Minibinder replacements against a TRUD domain

The target was the TRUD domain of tRNA pseudouridine synthase D from Aeromonas hydrophila subsp. hydrophila.

Target sequence: GVPNYYGEQRFGRGGNNLEAAKAMFAGKRIKDRNKRSLYLSAARSMLFNAIVSARIEQGLAHQLLAGDCVMLKGSHSIFSEEGVTPELAARLASGDVQLTAPQWGRGRLASQGAAAEFEQSVLAPYHDWCDGLEKAGLDQDRRPLLL

Starting binder sequence: RPRRRLSREARREALRIFERYAGDPERAFDEGLFELFMYIAENYGDEYTLQDFVDLLDDAEDLMFEFMERYLRERRRNQ

Backbone model:
């Protein structure tokens, strides 16, 4: 599979939606509801892309971490397990389940243990963005890591 | 949690938009998809949540990729 990045169209021409999101989290008022929504979507998508990149950079694009949140092929059903079992690894290898990364929002992170620690470490520099997405009313969700 | 999906009417409008750009994939992913995002923003009004909106954007992008895959396959078959 190939990385499931959000493409440039999500961020606007020249990254304009992302730059606007940065300004908004820094305190700039955006009165247009539709613009705020696009900017928040861009920010959330960038955080997802950051985790995809970090997993690839560390050789984890195809490997389970303990606590990874996986998604059943062909659905949005997700689960995580504390450890890596041979059964779960086999299901990943066969394509029955897919690795995921968070789409940030309110609520509990669906991963746990080492996987959750990894995801949180990647997003640590973006605390203000994570706060902003939560305050805006978006919920925690998951997106497949690879296509 | 249940995710908001494009209505039947919204999907038809999305396909009309994509068809207008079908011969130019670069414009489809740039101008076509943007046009659909604005349609969603204007036609779902104040009755939907921010979470609904971002779910609809994901659904719209999935539909665009699905449409372009079929279009390119059909074009190859007709050559």
């Amino acid at each position: 599979g190939v990385p499931n990045y959000y493409g440039e169209q999500r961020f606007g021409r020249g990254g304009n939606n992302l730059e606007a999101a940065k300004a908004m989290f820094a305190g700039k008022r955006i009165k247009d509801r539709n613009k705020r929504s696009l900017y928040l979507s861009a920010a959330r998508s960038m955080l997802f892309n950051a985790i995809v990149s970090a997993r690839i950079e560390q050789g984890l694009a195809h490997q389970l971490l303990a606590g990874d949140c996986v998604m059943l092929k062909g659905s949005h059903s997700i689960f995580s397990e504390e450890g890596v079992t041979p059964e779960l690894a086999a299901r990943l290898a066969s394509g029955d389940v897919q690795l995921t990364a968070p789409q940030w929002g309110r609520g509990r992170l669906a991963s746990q243990g080492a996987a959750a620690e990894f995801e949180q470490s990647v997003l640590a520099p973006y605390h203000d963005w994570c706060d902003g997405l939560e305050k805006a009313g978006l919920d925690q969700d998951r997106r497949p890591l690879l296509l | 949690r249940p995710r908001r999906r494009l209505s039947r009417e919204a999907r038809r409008e999305a396909l009309r938009i994509f068809e207008r750009y079908a011969g130019d994939p670069e414009r489809a992913f740039d101008e076509g998809l943007f046009e659909l995002f604005m349609y969603i923003a204007e036609n779902y009004g104040d009755e939907y949540t921010l979470q609904d909106f971002v779910d609809l954007l994901d659904d719209a992008e999935d539909l665009m990729f699905e449409f372009m895959e079929r279009y390119l396959r059909e074009r190859r078959r007709n050559q």

Every structure and binding outcome here came from prediction, not measurement.

1. Asp30Asn, Phe37Tyr and Asn78Leu together seemed to leave predicted affinity slightly higher. In binder helix 2, position 30 gave up its salt bridge to target Arg13, while Tyr37 rested against target Leu38 as phenylalanine had. Position 78, in helix 3, had no lasting contact before or after. These contacts did not explain the gain, and no single replacement could be credited. All three entered the working design.

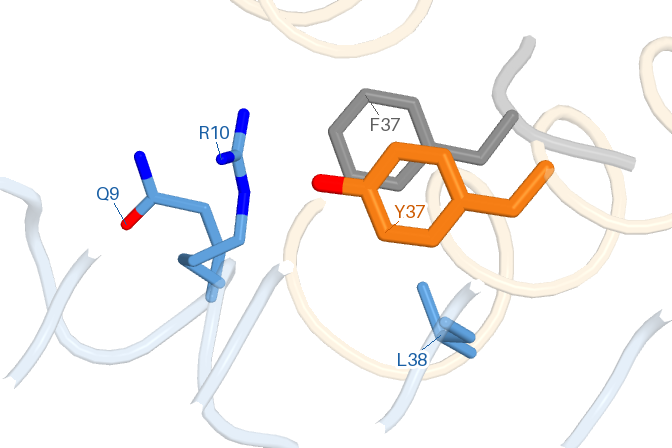
Phe37Tyr, with the old side chain in gray, the new one in orange, and target Gln9, Arg10 and Leu38 in blue. Each close-up shows one of several predicted models, with close polar atoms joined by dashes; the description keeps to bonds found in a majority of the models.

2. Taken alone, the Val54Tyr mutant was predicted to bind far more tightly than the working design. In binder helix 3, valine had touched target Ser41 and Leu138. Tyrosine kept both, reached target Leu40 and Arg44, and hydrogen-bonded to the backbone of Leu40 and Ser41. Elsewhere, binder Asn30, Glu31 and Phe34 gained contacts with target Gln9, Arg13 and Glu8, respectively, so the benefit may have come from better seating of helix 2 as well as from the ring. Tyr54 was carried forward.

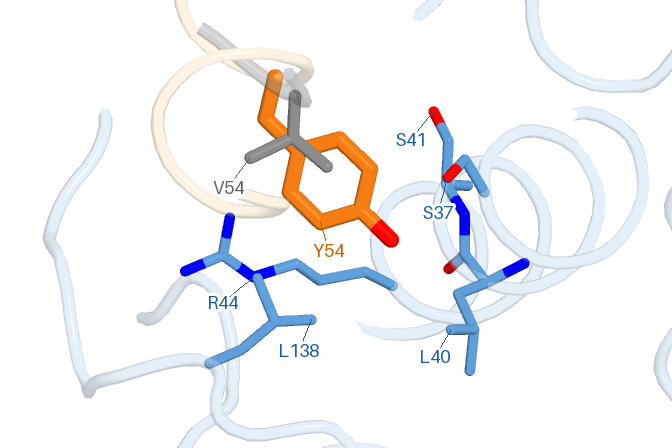
Val54Tyr beside target Leu40, Ser41, Arg44 and Leu138.

3. Per the model, Phe34Glu probably impaired recognition of the target severely. The helix 2 phenylalanine had lain across target Glu8, Gln9, Gly12 and Arg13. Glutamate still met Gln9 and Gly12 and hydrogen-bonded to the Arg13 backbone, but binder Glu31 lost its salt bridge to that arginine. Trading a broad nonpolar face for a negative charge near target Glu8 was a plausible cause. Phe34 stayed.

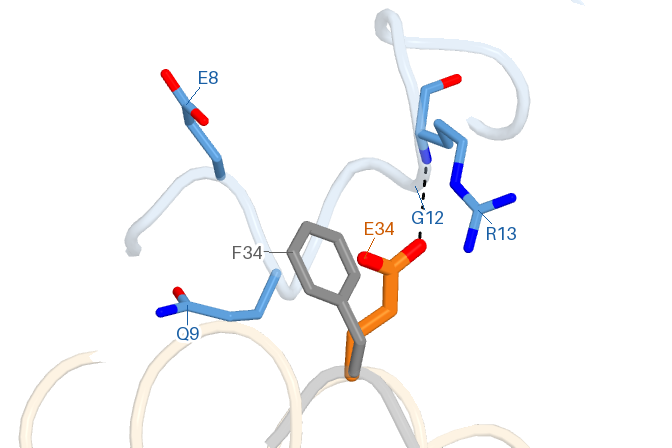
Phe34Glu with target Glu8, Gln9, Gly12 and Arg13.

4. Applied to the working design, Tyr44Asp, Leu50Lys and Asp58His strongly disfavored predicted binding. The binder's loop residue Tyr44 had contacted target Arg33 and Ser37. In helix 3, Leu50 had nestled against target Ser37, Ala136 and Leu138, and Asp58 had paired with target Arg10. The mutant could not be placed reliably and was dropped. Charging a nonpolar contact and removing a salt bridge might both have hurt, but their effects were not separable.

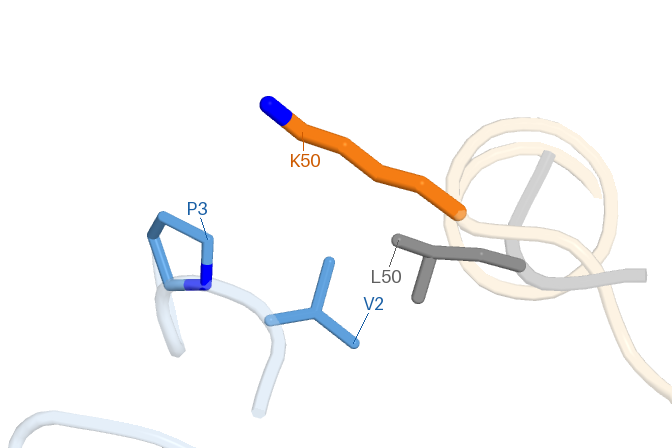
Leu50Lys near target Val2 and Pro3, with the old binder laid onto the new pose.

5. For Tyr37Ile with Ile40Phe, the computed binding outlook was sharply negative. In the working design, binder Tyr37 now lay against target Gln9 and Arg10 and hydrogen-bonded to the latter, while its helix 2 neighbor Ile40 made no consistent target contact. No dependable arrangement emerged for the mutant. Either the lost ring or the added bulk could have been responsible, and neither replacement was kept.

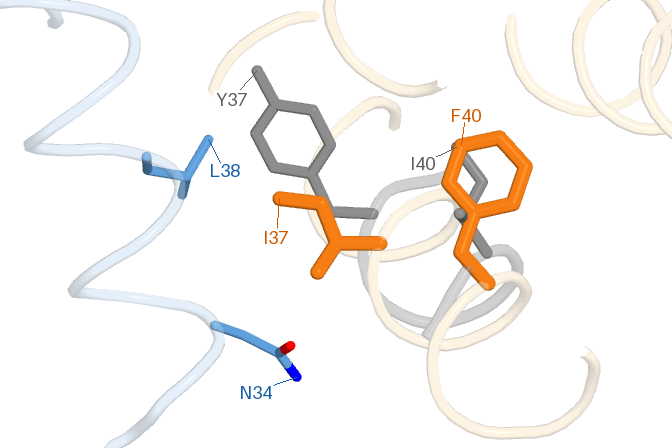
Tyr37Ile and Ile40Phe near target Asn34 and Leu38, with the old binder superimposed on the new pose.

6. With Tyr37Lys, binding was expected to be much poorer. The tyrosine's contacts with target Gln9 and Arg10 gave way to an uncertain placement of the whole binder. Lysine offered no flat surface and would have brought a positive charge close to Arg10, both possible reasons for the loss. Tyr37 was retained.

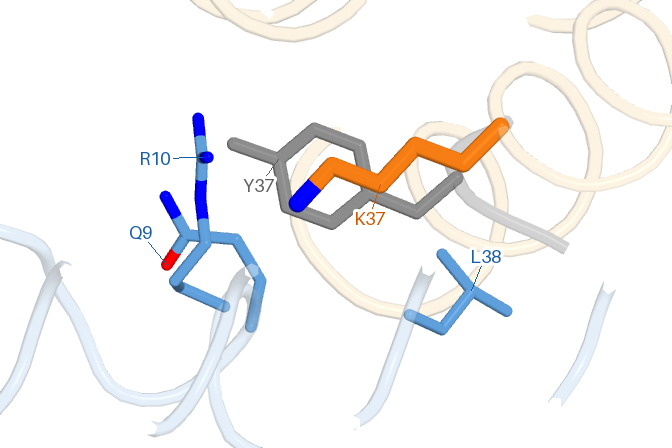
Tyr37Lys with target Gln9, Arg10 and Leu38.

7. Tyr37Glu appeared to leave modelled affinity far lower. Glutamate formed a salt bridge with target Arg10, but the ring's packing disappeared. Binder Asn30 also lost its hydrogen bonding to target Gln9, and binder Phe34 its contact with target Glu8. A complementary charge was apparently a poor substitute for the ring, and the working design stood.

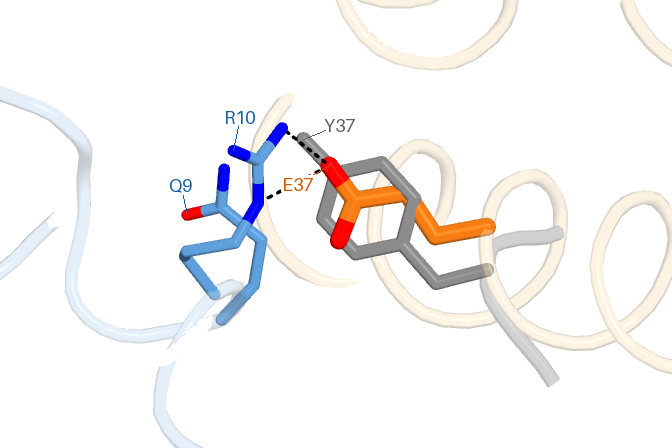
Tyr37Glu beside target Gln9 and Arg10.

8. On its own, the Ala41Gln mutant was predicted to bind far less tightly than the working design. This helix 2 alanine had sat against target Leu38, with its backbone hydrogen-bonded to target Asn34. Glutamine instead leaned on Asn34 and bonded to that residue's backbone. Although contacts appeared near the binder's N-terminus, binder Asn30 and Glu31 let go of target Gln9 and Arg13, suggesting that the longer side chain disturbed the helix's fit. Ala41 stayed.

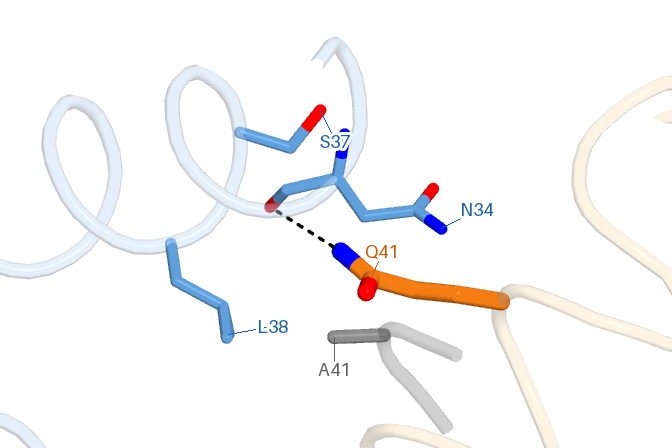
Ala41Gln with target Asn34, Ser37 and Leu38.

9. According to the model, Asp58Gln probably weakened recognition a great deal. The helix 3 aspartate had formed a salt bridge with target Arg10, and with the longer, neutral amide no trustworthy complex was obtained. That charge pair may therefore have been an important anchor. The replacement was discarded.

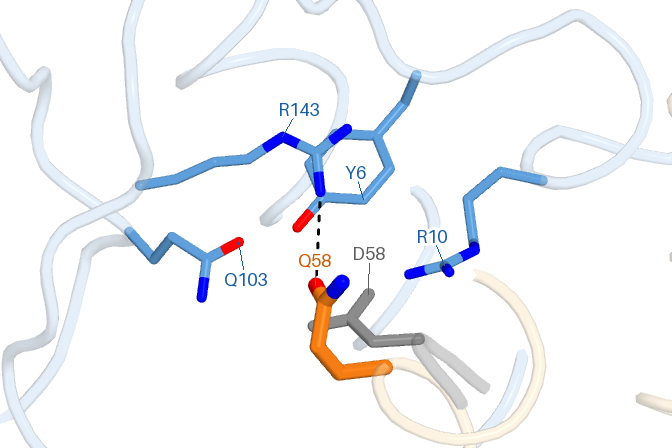
Asp58Gln with target Tyr6, Arg10, Gln103 and Arg143.

10. Introduced into the working design, Tyr37His was roughly neutral for predicted binding. Histidine preserved the packing against target Gln9 and Arg10, and hydrogen-bonded to the Gln9 backbone instead of to Arg10. Elsewhere, binder Tyr54 gained a hydrogen bond to the target Ser45 backbone, while binder Arg3 lost its salt bridge to target Asp141. Another flat, polar ring seemed able to fill the role, but with no clear gain, Tyr37 remained.

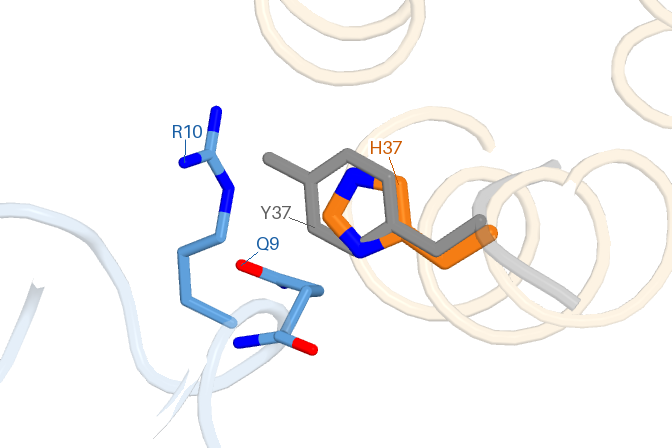
Tyr37His beside target Gln9 and Arg10.

11. Ala41Glu had a strongly negative binding outlook in the model. Where alanine had fitted closely against target Asn34 and Leu38, glutamate left the binder without a well-defined position. Together with the glutamine result, this suggested too little room for a long side chain, charged or not. The working design was unchanged.

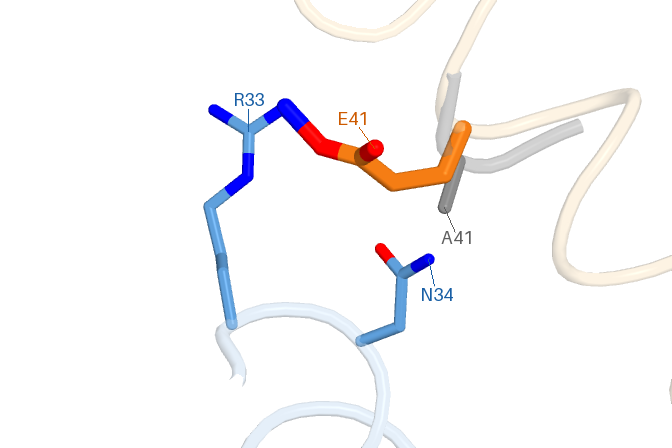
Ala41Glu near target Arg33 and Asn34, with the old binder overlaid on the new pose.

12. When Phe34Leu, Tyr48Arg and Phe53Thr were made together, binding was expected to be far poorer. Binder Phe34 had covered target Glu8, Gln9, Gly12 and Arg13, the backbone of loop residue Tyr48 had bonded to target Arg33, and Phe53 in helix 3 had touched target Ser37 and Leu38. The new complex was too uncertain to interpret. Lost aromatic surface was a possible cause, though no one replacement could be blamed, and none was kept.

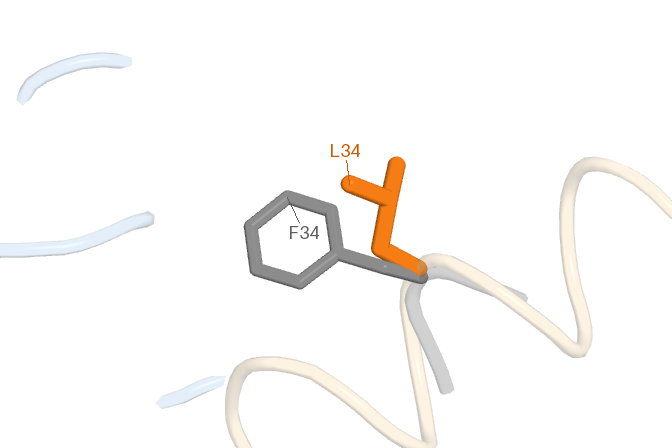
Phe34Leu, with the old binder laid onto the new pose and no target residue near enough to draw.

13. Tyr37Glu with Leu57Gln seemed to leave computed affinity much lower. Binder Tyr37 and Leu57, from helices 2 and 3, had both pressed against target Arg10, and the mutant found no convincing fit. Because Tyr37Glu had already been very costly alone, this said little about glutamine at position 57. Both were set aside.

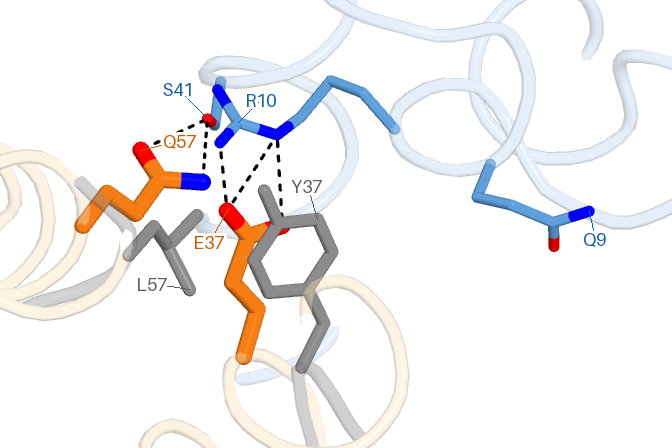
Tyr37Glu and Leu57Gln with target Gln9, Arg10 and Ser41.

14. Taken as a whole, the mutant with Met38Ala and Tyr54Val was predicted to bind more tightly than the working design. Binder Met38, in helix 2, had touched target Leu38, whereas alanine made no persistent contact. The restored Val54 gave up tyrosine's hydrogen bonds and met only target Ser41 and Leu138. Meanwhile, binder Tyr44 gained packing against target Asn34, and binder Asp58 against target Tyr6. This sequence differed from mutant 1 only by Met38Ala, which pointed to a benefit from alanine, at least alongside Val54. Trimming methionine may have eased the fit, though the contacts did not fully explain the gain. Both replacements were adopted.

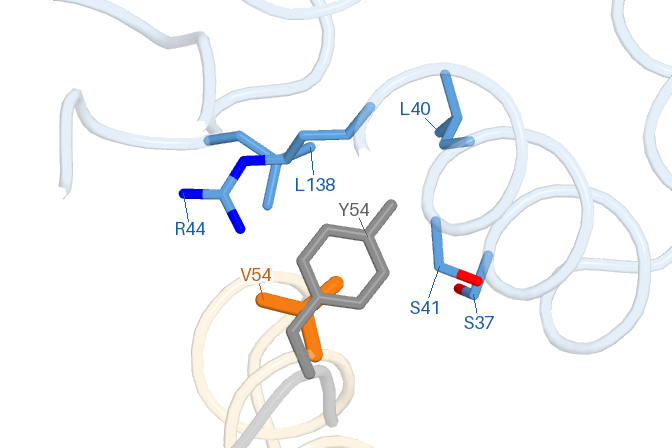
Tyr54Val beside target Leu40, Ser41, Arg44 and Leu138.

15. Per the model, Phe34Glu, Tyr37Leu and Glu61Gln together probably impaired recognition heavily. The binder shifted: positions 34 and 37 left the region of target Gln9, with Glu34 only grazing target Leu38 and Leu37 meeting target Asn34. In helix 3, position 61 exchanged a salt bridge with target Arg143 for contacts with target Tyr6 and Arg10. Binder Arg3 also lost its hold on target His76 and Asp141. Phe34Glu, already harmful alone, might have sufficed for the loss. The mutant was not kept.

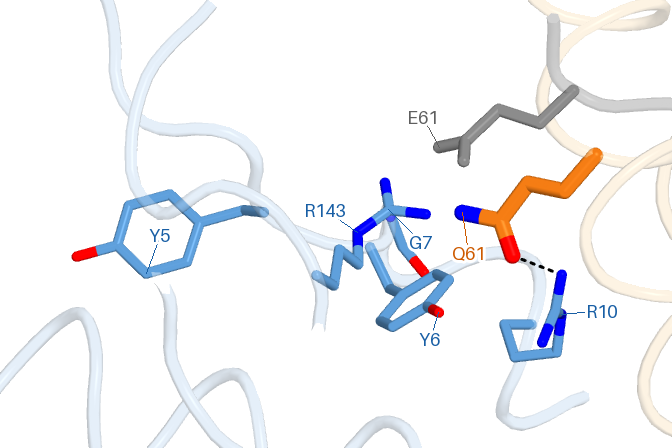
Glu61Gln with target Tyr5, Tyr6, Gly7, Arg10 and Arg143.

The best design was mutant 14, which differed from the start by Asp30Asn, Phe37Tyr, Met38Ala and Asn78Leu. Its predicted binding was far better than the starting binder's, and its interface was modelled with confidence.

Final binder sequence: RPRRRLSREARREALRIFERYAGDPERAFNEGLFELYAYIAENYGDEYTLQDFVDLLDDAEDLMFEFMERYLRERRRLQ

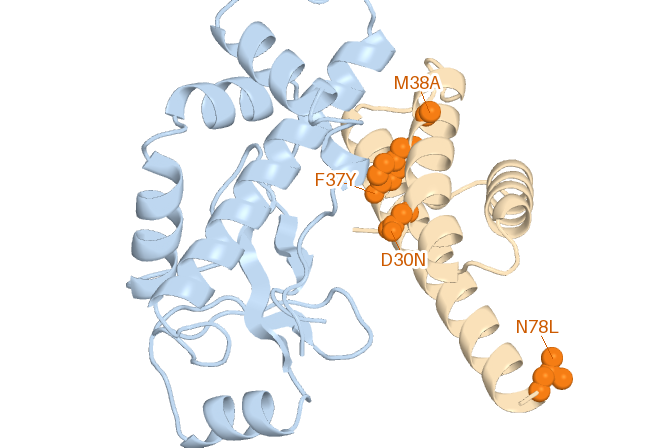
The whole final complex, with the target pale blue, the binder pale orange and the side chains that differ from the start as orange spheres.

On binder helix 2, the predictions favored rings against the target stretch from Glu8 to Arg13: phenylalanine at position 34, and tyrosine or histidine at 37. They also favored small side chains near target Leu38, with alanine at 41 and, alongside Val54, at 38. On helix 3, they favored aspartate at 58, paired with target Arg10. Binder Leu50, Phe53 and Val54 supplied nonpolar contact around target Ser37, Leu38, Ser41 and Leu138, although tyrosine was preferred at 54 while binder Met38 was present. Salt bridges from binder Arg3, Glu31, Asp46 and Glu61 to target Asp141, Arg13, Arg33 and Arg143, respectively, rounded out the modelled interface but were not tested individually. The predictions argued against glutamate at binder position 34, lysine or glutamate at 37, long polar side chains at 41, and loss of the negative charge at 58.